Sequence changes in a minibinder against a Devosiaceae protein

The target was the pyridoxamine 5'-phosphate oxidase putative domain-containing protein from Devosiaceae.

Target sequence: MNDTPHAASGLARLARLANERQLPAVTSATDSSPPSLAVDGTPFIQMHDAATALLHCPVDQKVLLMEISPEIYFETDDMIGENAMLIRLDRIDDEELSLRLHDAWTYRAPSHLQP

Starting binder sequence: SRLERRAEEIVEGMGRALRRLAGRPAVDVELTRDPDGRLYLTPKEIYRRDPDDPDRWVLVRRVREPQPVLLASEAAAREAALRFYRRNAELIAQ

Computed backbone of the complex, before any changes:
């Protein structure tokens, strides 16, 4: 059970960036396991551990980002071929994390919310 | 500079990924620097596979008025690489 301020601050950072990005229909789920942000009830990013987030994304995005920045983006063996990747939150700056949040929101949002 | 070195590494990584995908990029890009030292990624030429000879690539068009993408940060460079990679993957799939 993760009881540290870092887990709470990780989700708080994600929520703050999603809000600054003005992503519609985003809710935080602090009571659920795992803690997550959802768009219209569909999770698009969730805490994996205190310093790691699981981001929902297409496989081709994962492959490129892991190729160019393996210090930030990675996967475990059970995730190979899945439409999700892991992000080292202590290695990613707010500018890039907000871009990944917007991408994940777009990937998971229902079509009626899409521009 | 550190940003320039990092941008070069990112563009090289994108190139490796595209060569793995299709043997070459469908959209050639150029990393350039203006007189003030700002870095840009600029599309130059668009290719696709010859439908009659899949080992052959043919020029579809040169980008007449290229839209350079400013690489103001490492995050911007990764974002630009991601956008060009996706565009290439779409063109390769045609």
């Amino acid at each position: 059970m993760n009881d540290t301020p870092h887990a709470a601050s990780g989700l708080a950072r994600l929520a703050r960036l999603a809000n600054e990005r003005q992503l519609p229909a985003v809710t935080s789920a602090t009571d659920s396991s795992p803690p997550s942000l959802a768009v219209d009830g569909t999770p698009f990013i969730q805490m994996h551990d205190a310093a790691t987030a699981l981001l929902h994304c297409p496989v081709d995005q994962k492959v490129l980002l892991m190729e160019i920045s393996p210090e930030i983006y990675f996967e475990t063996d059970d995730m190979i071929g899945e439409n999700a990747m892991l992000i080292r939150l202590d290695r990613i700056d707010d500018e890039e994390l907000s871009l990944r949040l917007h991408d994940a929101w777009t990937y998971r949002a229902p079509s009626h919310l899409q521009p | 500079s550190r940003l320039e070195r990092r941008a070069e590494e990112i563009v090289e990584g994108m190139g490796r990924a595209l060569r793995r995908l299709a043997g070459r990029p469908a959209v050639d890009v150029e990393l350039t620097r203006d007189p003030d030292g700002r870095l840009y990624l600029t599309p130059k030429e668009i290719y696709r596979r010859d439908p009659d000879d899949p080992d052959r690539w043919v020029l579809v068009r040169r980008v007449r008025e290229p839209q350079p993408v400013l690489l103001a940060s490492e995050a911007a460079a990764r974002e630009a690489a991601l956008r060009f990679y996706r565009r290439n993957a779409e063109l390769i799939a045609q």

All structures and effects described here were computed rather than measured, and real binding may differ.

Introduced together into the starting binder, E79N and A81V were a predicted improvement. In the binder's second helix, Glu79 had formed a salt bridge with target Arg100 but lay near the like-charged Asp103. Asn79 hydrogen-bonded to Arg100 and still packed against target Leu99, plausibly relieving repulsion. Val81, like the alanine, only grazed target Leu64 and Ile68. Elsewhere, binder Arg16 and Ala17 gained packing, while Leu82 lost contact with target Leu64. Neither change was tested alone, and both were carried forward as the current lead.

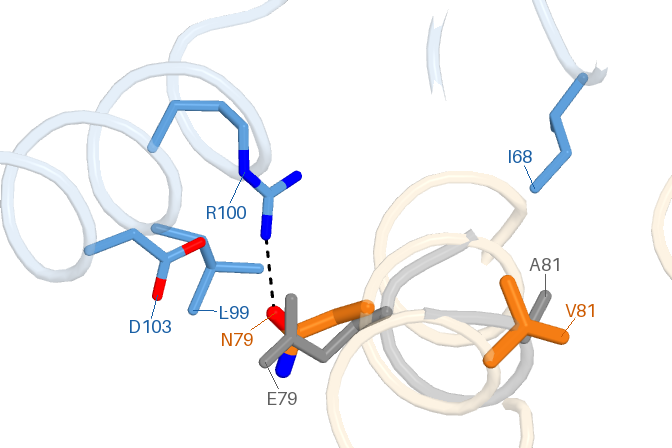
E79N and A81V with target Ile68, Leu99, Arg100 and Asp103, showing old side chains in gray, new ones in orange and target residues in blue. The close-ups each come from a single predicted structure, whose polar contacts are dashed; the text counts only contacts that most of the models share.

In terms of predicted binding, R24Y with L82T was a step backward from the current lead. The binder's loop residue Arg24 had formed a salt bridge with target Asp60, whereas tyrosine only rested against it. At binder position 82, the smaller, more polar threonine contacted target Leu64 and Leu65 instead of Gln61 and Leu65. Either the lost charge pair or the reduced hydrophobic bulk could have been responsible.

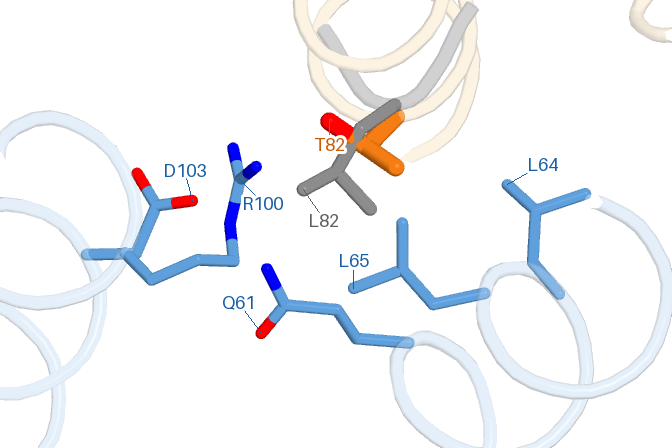
L82T with target Gln61, Leu64 and Leu65.

With the current lead as the baseline, R86K left predicted affinity about the same. Arg86, in the binder's second helix, had hydrogen-bonded to target Gln61 and paired with Asp103, while lysine made no steady contact. Moving positive charge away from target Arg100 may have offset these losses. The change was not kept.

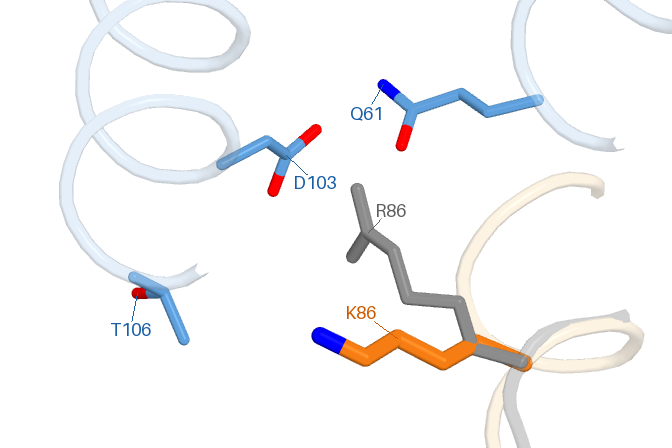
R86K with target Gln61, Asp103 and Thr106.

When R24D and A72D were introduced, the modelled complex was weaker. Binder Asp24 lost the salt bridge to target Asp60, and loop position 72 made no steady contact before or after. Both mutants lacking Arg24 thus fared worse, suggesting that its charge was useful, although neither isolated it.

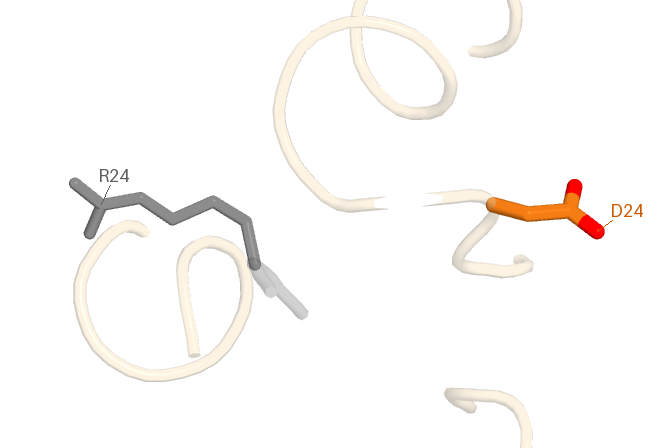
R24D, with the old binder laid onto the new pose and no target residue near enough to draw.

Carrying L21R and A75E, the mutant was expected to bind far more weakly than the current lead. Binder Leu21 had packed from a loop against target Asp60 and Val63, and Ala75 from the second helix against target Glu95 and Glu96. The mutant could not be placed reliably, so lost hydrophobic packing and repulsion between glutamates were only possible explanations.

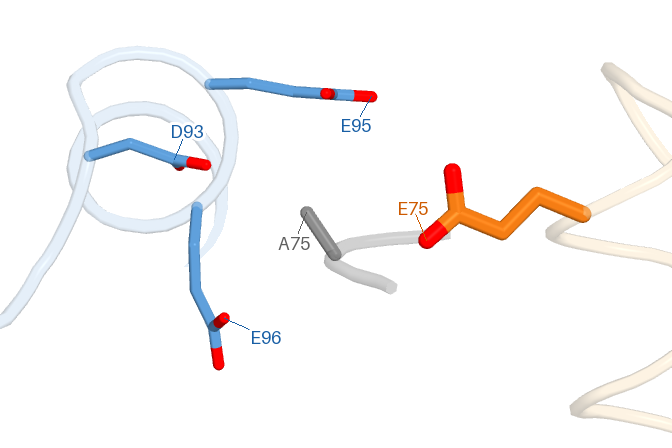
A75E laid onto the earlier pose, with target Asp93, Glu95 and Glu96.

Binding was computed for R6E with R78L, which hurt it greatly. Arg6, in the binder's first helix, had only brushed target Ser69 and Glu71. Arg78, in the second, had packed against target Ile68, hydrogen-bonded to Ser69 and formed a salt bridge with Glu96. No dependable pose emerged, possibly because leucine could supply neither polar interaction.

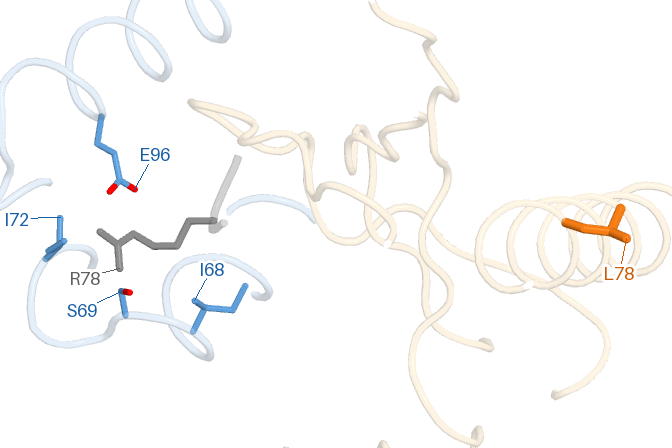
R78L laid onto the earlier pose, with target Ile68, Ser69 and Glu96.

Introduced alone, R16N was a large predicted setback. Arg16, in the binder's first helix, had lain against target Glu67 and formed a salt bridge with it. With the shorter, neutral asparagine, the binder's placement became uncertain, suggesting that reach and positive charge mattered here.

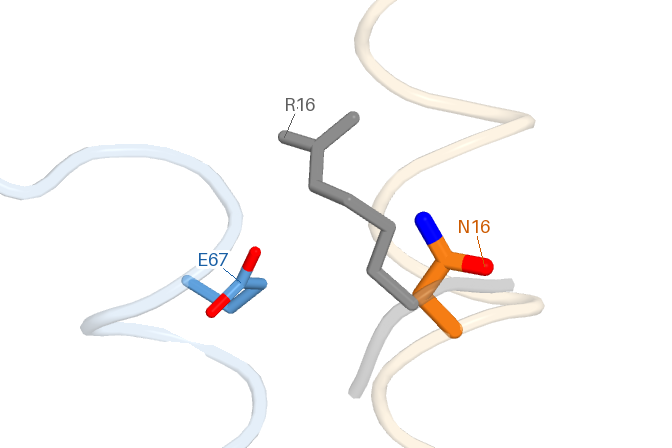
R16N laid onto the earlier pose, with target Glu67.

In terms of modelled binding, M14E with R16N was a long step backward and gave no reliable pose. Met14, in the binder's first helix, had contacted target Leu64, an unpromising partner for a charged glutamate. However, R16N alone had already caused a large loss, so the effect of M14E could not be judged.

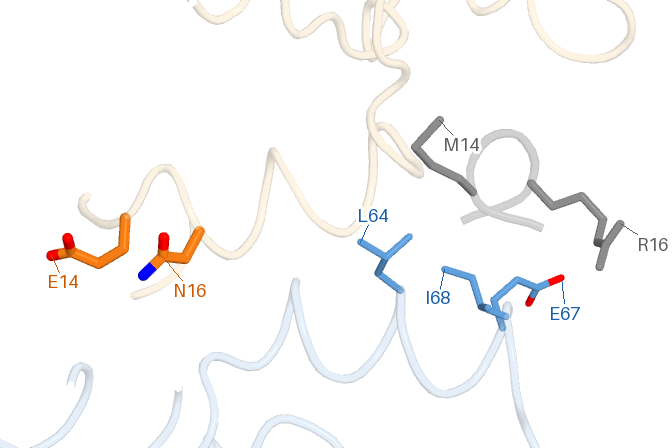
M14E and R16N laid onto the earlier pose, with target Leu64, Glu67 and Ile68.

Relative to the current lead, I10W with A75R sharply lowered predicted affinity. Binder Ile10 had packed from the first helix against target Ile68, and Ala75 against target Glu95 and Glu96. The binder adopted a different pose in which neither new residue made steady contact. Although arginine complemented the nearby acids in charge, one or both larger side chains may not have fitted.

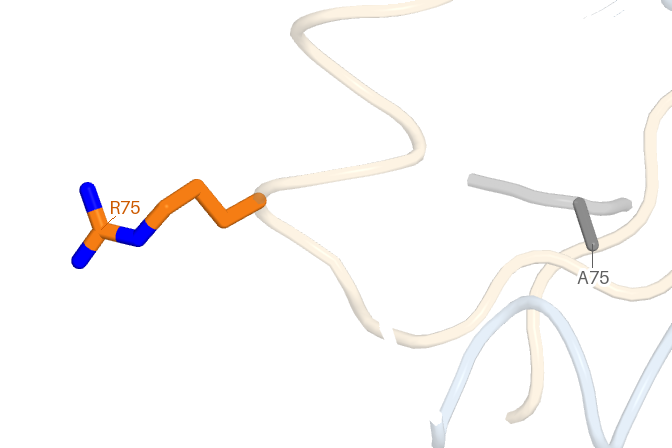
A75R, with the old binder laid onto the new pose and no target residue near enough to draw.

When A17K and L21F were introduced, the predicted complex was much weaker. Ala17, in the binder's first helix, had sat against target Leu64 and Glu67, and Leu21 against target Asp60 and Val63. The pose again changed, and neither replacement held a contact, consistent with crowding at the original site.

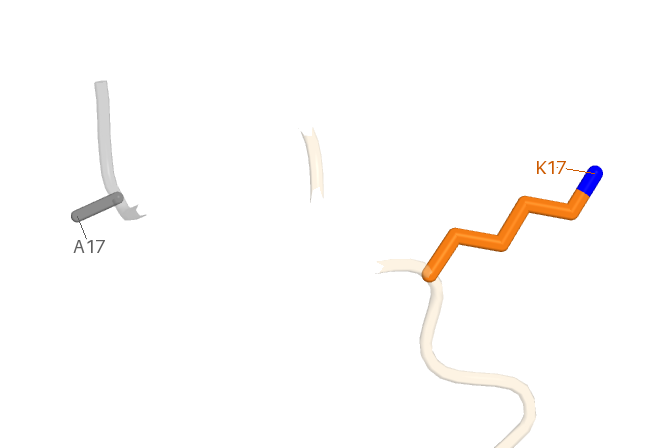
A17K, with the old binder laid onto the new pose and no target residue near enough to draw.

Carrying G13S and R78M, the binder was predicted to be far weaker, and its position was unresolved. Gly13, in the first helix, had lightly touched target Glu67 and Ile68, perhaps leaving little room for a side chain. Methionine at binder position 78, like leucine earlier, lacked the group that had bonded to target Ser69 and Glu96.

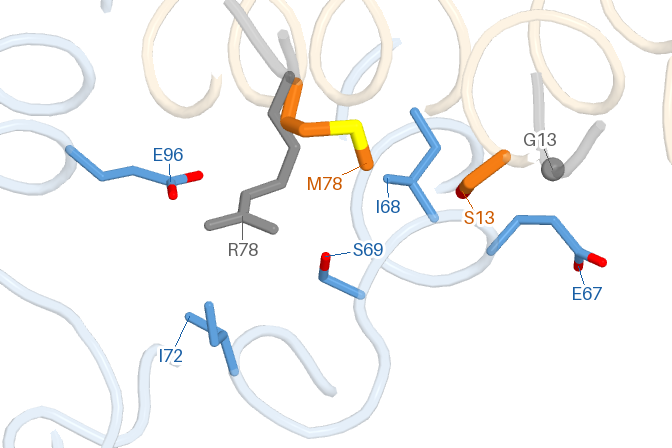
G13S and R78M laid onto the earlier pose, with target Glu67, Ile68, Ser69 and Glu96.

Binding was modelled for I10M with R16K, which hurt it severely and left no trustworthy pose. Both changes were conservative, so the earlier contacts did not readily explain the size of the loss. Target Ile68 may have favored isoleucine's branched shape, or target Glu67 may have needed arginine's hydrogen-bonding geometry as well as its charge.

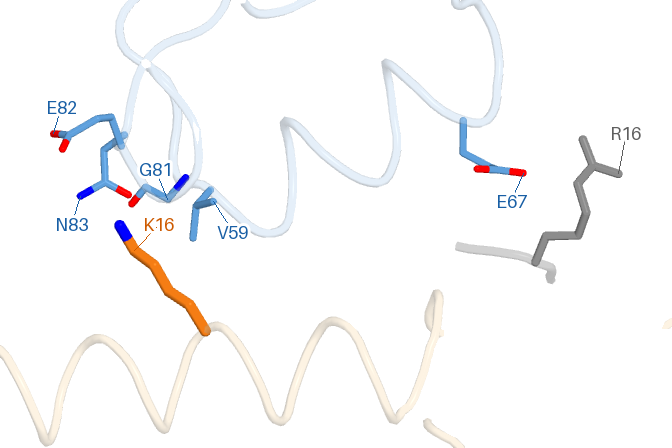
R16K laid onto the earlier pose, with target Val59, Glu67 and Glu82.

Introduced as a pair, A17G and S73N were a major setback for predicted binding, with no reliable placement. Glycine removed the methyl group that had met target Leu64 and Glu67, and may have loosened the binder's helix. Asparagine may have failed to reproduce the hydrogen bond from binder loop residue Ser73 to target Glu95.

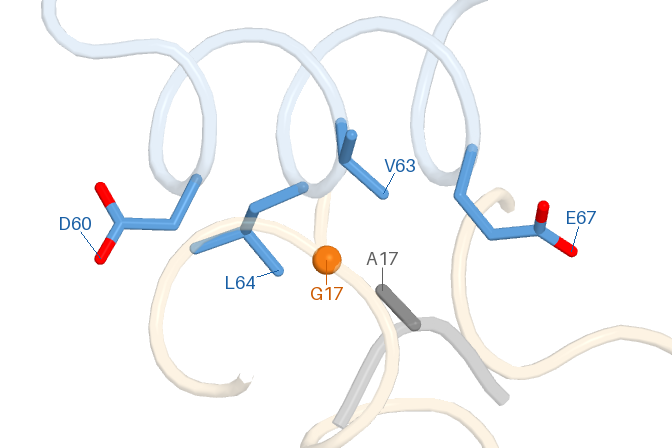
A17G laid onto the earlier pose, with target Asp60, Val63, Leu64 and Glu67.

In terms of computed binding, L82R fell far behind the current lead. Binder Leu82 had packed against target Gln61 and Leu65. The mutant could not be positioned with confidence, probably because a long, charged side chain suited this largely hydrophobic patch poorly.

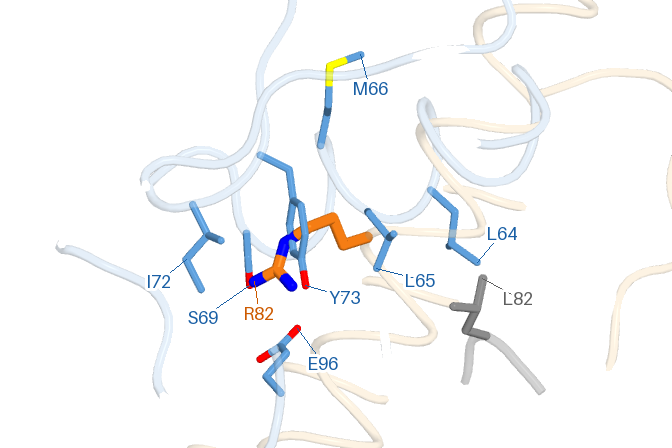
L82R laid onto the earlier pose, with target Leu64, Leu65 and Ile72.

With the current lead as the baseline, Y85M raised predicted affinity. Tyr85, in the binder's second helix, had hydrogen-bonded to target Asp60 and packed against Asp60, Gln61 and Leu64. Methionine kept only the packing with Asp60 and Leu64, but binder Ala17 now reached target Val63, and Leu82 regained target Leu64. The slimmer, flexible side chain may have let neighboring residues settle closer, outweighing the lost hydrogen bond. This mutant became the current lead.

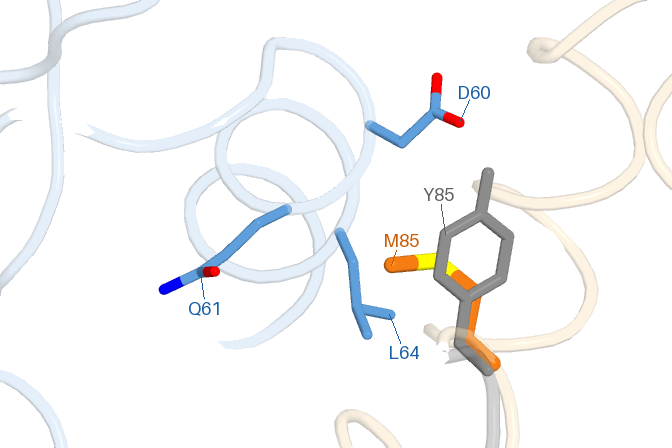
Y85M with target Asp60, Gln61 and Leu64.

When M14F and R86T were added, the modelled complex was tighter. Binder Phe14 retained the contact with target Leu64, offering a broader, more rigid hydrophobic surface. Thr86 packed against target Gln61, and binder Arg83 took over the salt bridge to target Asp103 from Arg86, despite lying near target Arg100. Binder Ala17 lost its contact with target Val63. The gain could not be assigned to either change, and both entered the current lead.

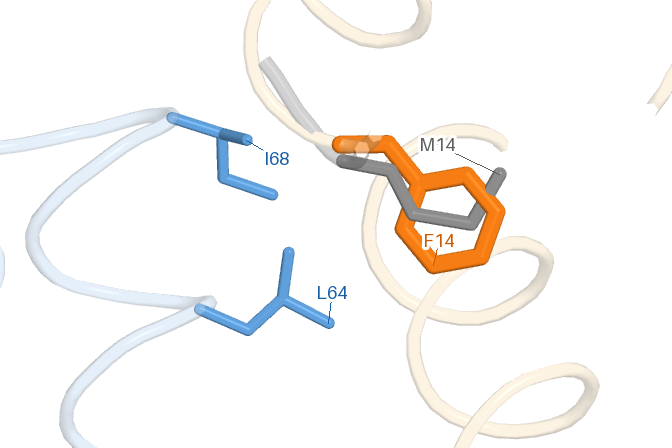
M14F with target Leu64 and Ile68.

Carrying G13L and A75E, the mutant was expected to be a much weaker binder and had no dependable pose. Leucine may have crowded target Glu67 and Ile68, which glycine had only skimmed. Glutamate again added bulk and negative charge where alanine had met target Glu95 and Glu96.

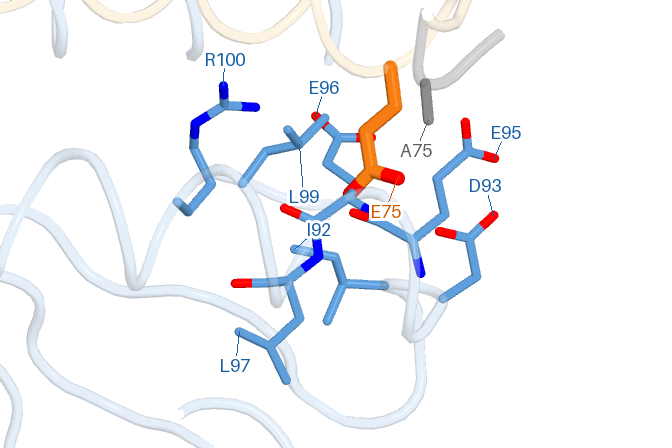
A75E laid onto the earlier pose, with target Asp93, Glu95, Glu96 and Leu99.

Binding was predicted for A75E with R83E, which hurt it greatly. Binder Glu75 still touched target Glu96 but lay close to its negative charge and that of Asp93. Glu83, in the same binder helix, lost the salt bridge to target Asp103. The hydrogen bond from binder Ser73 to target Glu95 also disappeared, as did some packing by binder Arg78 and Thr86. Charge mismatch at either changed position could have contributed.

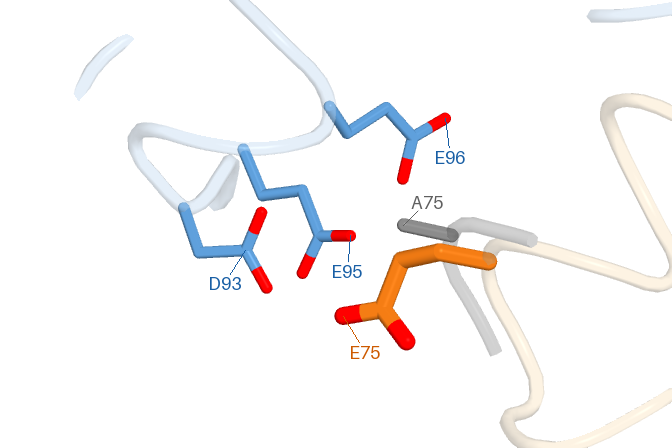
A75E with target Asp93, Glu95 and Glu96.

The best design carried M14F, E79N, A81V, Y85M and R86T. It was predicted to bind far better than the starting binder, and its interface was modelled with confidence.

Final binder sequence: SRLERRAEEIVEGFGRALRRLAGRPAVDVELTRDPDGRLYLTPKEIYRRDPDDPDRWVLVRRVREPQPVLLASEAAARNAVLRFMTRNAELIAQ

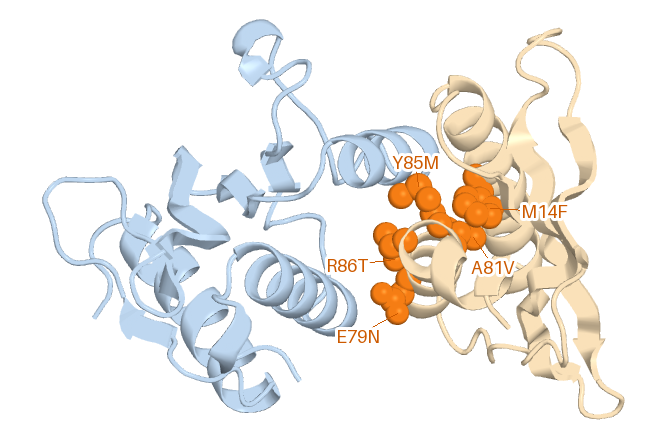
The final complex, with the target in pale blue, the binder in pale orange and side chains that differ from the start as orange spheres.

Overall, the predictions favored hydrophobic packing around target Leu64, supplied by binder Phe14, Ala17, Leu82 and Met85, with Leu21 against target Val63. Around this patch they favored binder arginines facing target acids: Arg16 at Glu67, Arg78 at Glu96 and, less certainly, Arg24 at Asp60 and Arg83 at Asp103. Binder Arg6 and Arg20 added salt bridges to target Glu71 and Glu67, respectively. Neutral polar residues served at binder positions 73, 79 and 86, opposite target Glu95, Arg100 and Gln61. The evidence was firmest for Arg16, Leu82 and Met85, where single changes isolated the effect. The predictions disfavored replacing Arg16 or putting arginine at position 82. On the evidence of paired changes, they also disfavored replacing binder Ile10, Ala17, Leu21 or Arg78, and enlarging Gly13 or Ala75, including with a glutamate beside the target's acidic Asp93, Glu95 and Glu96.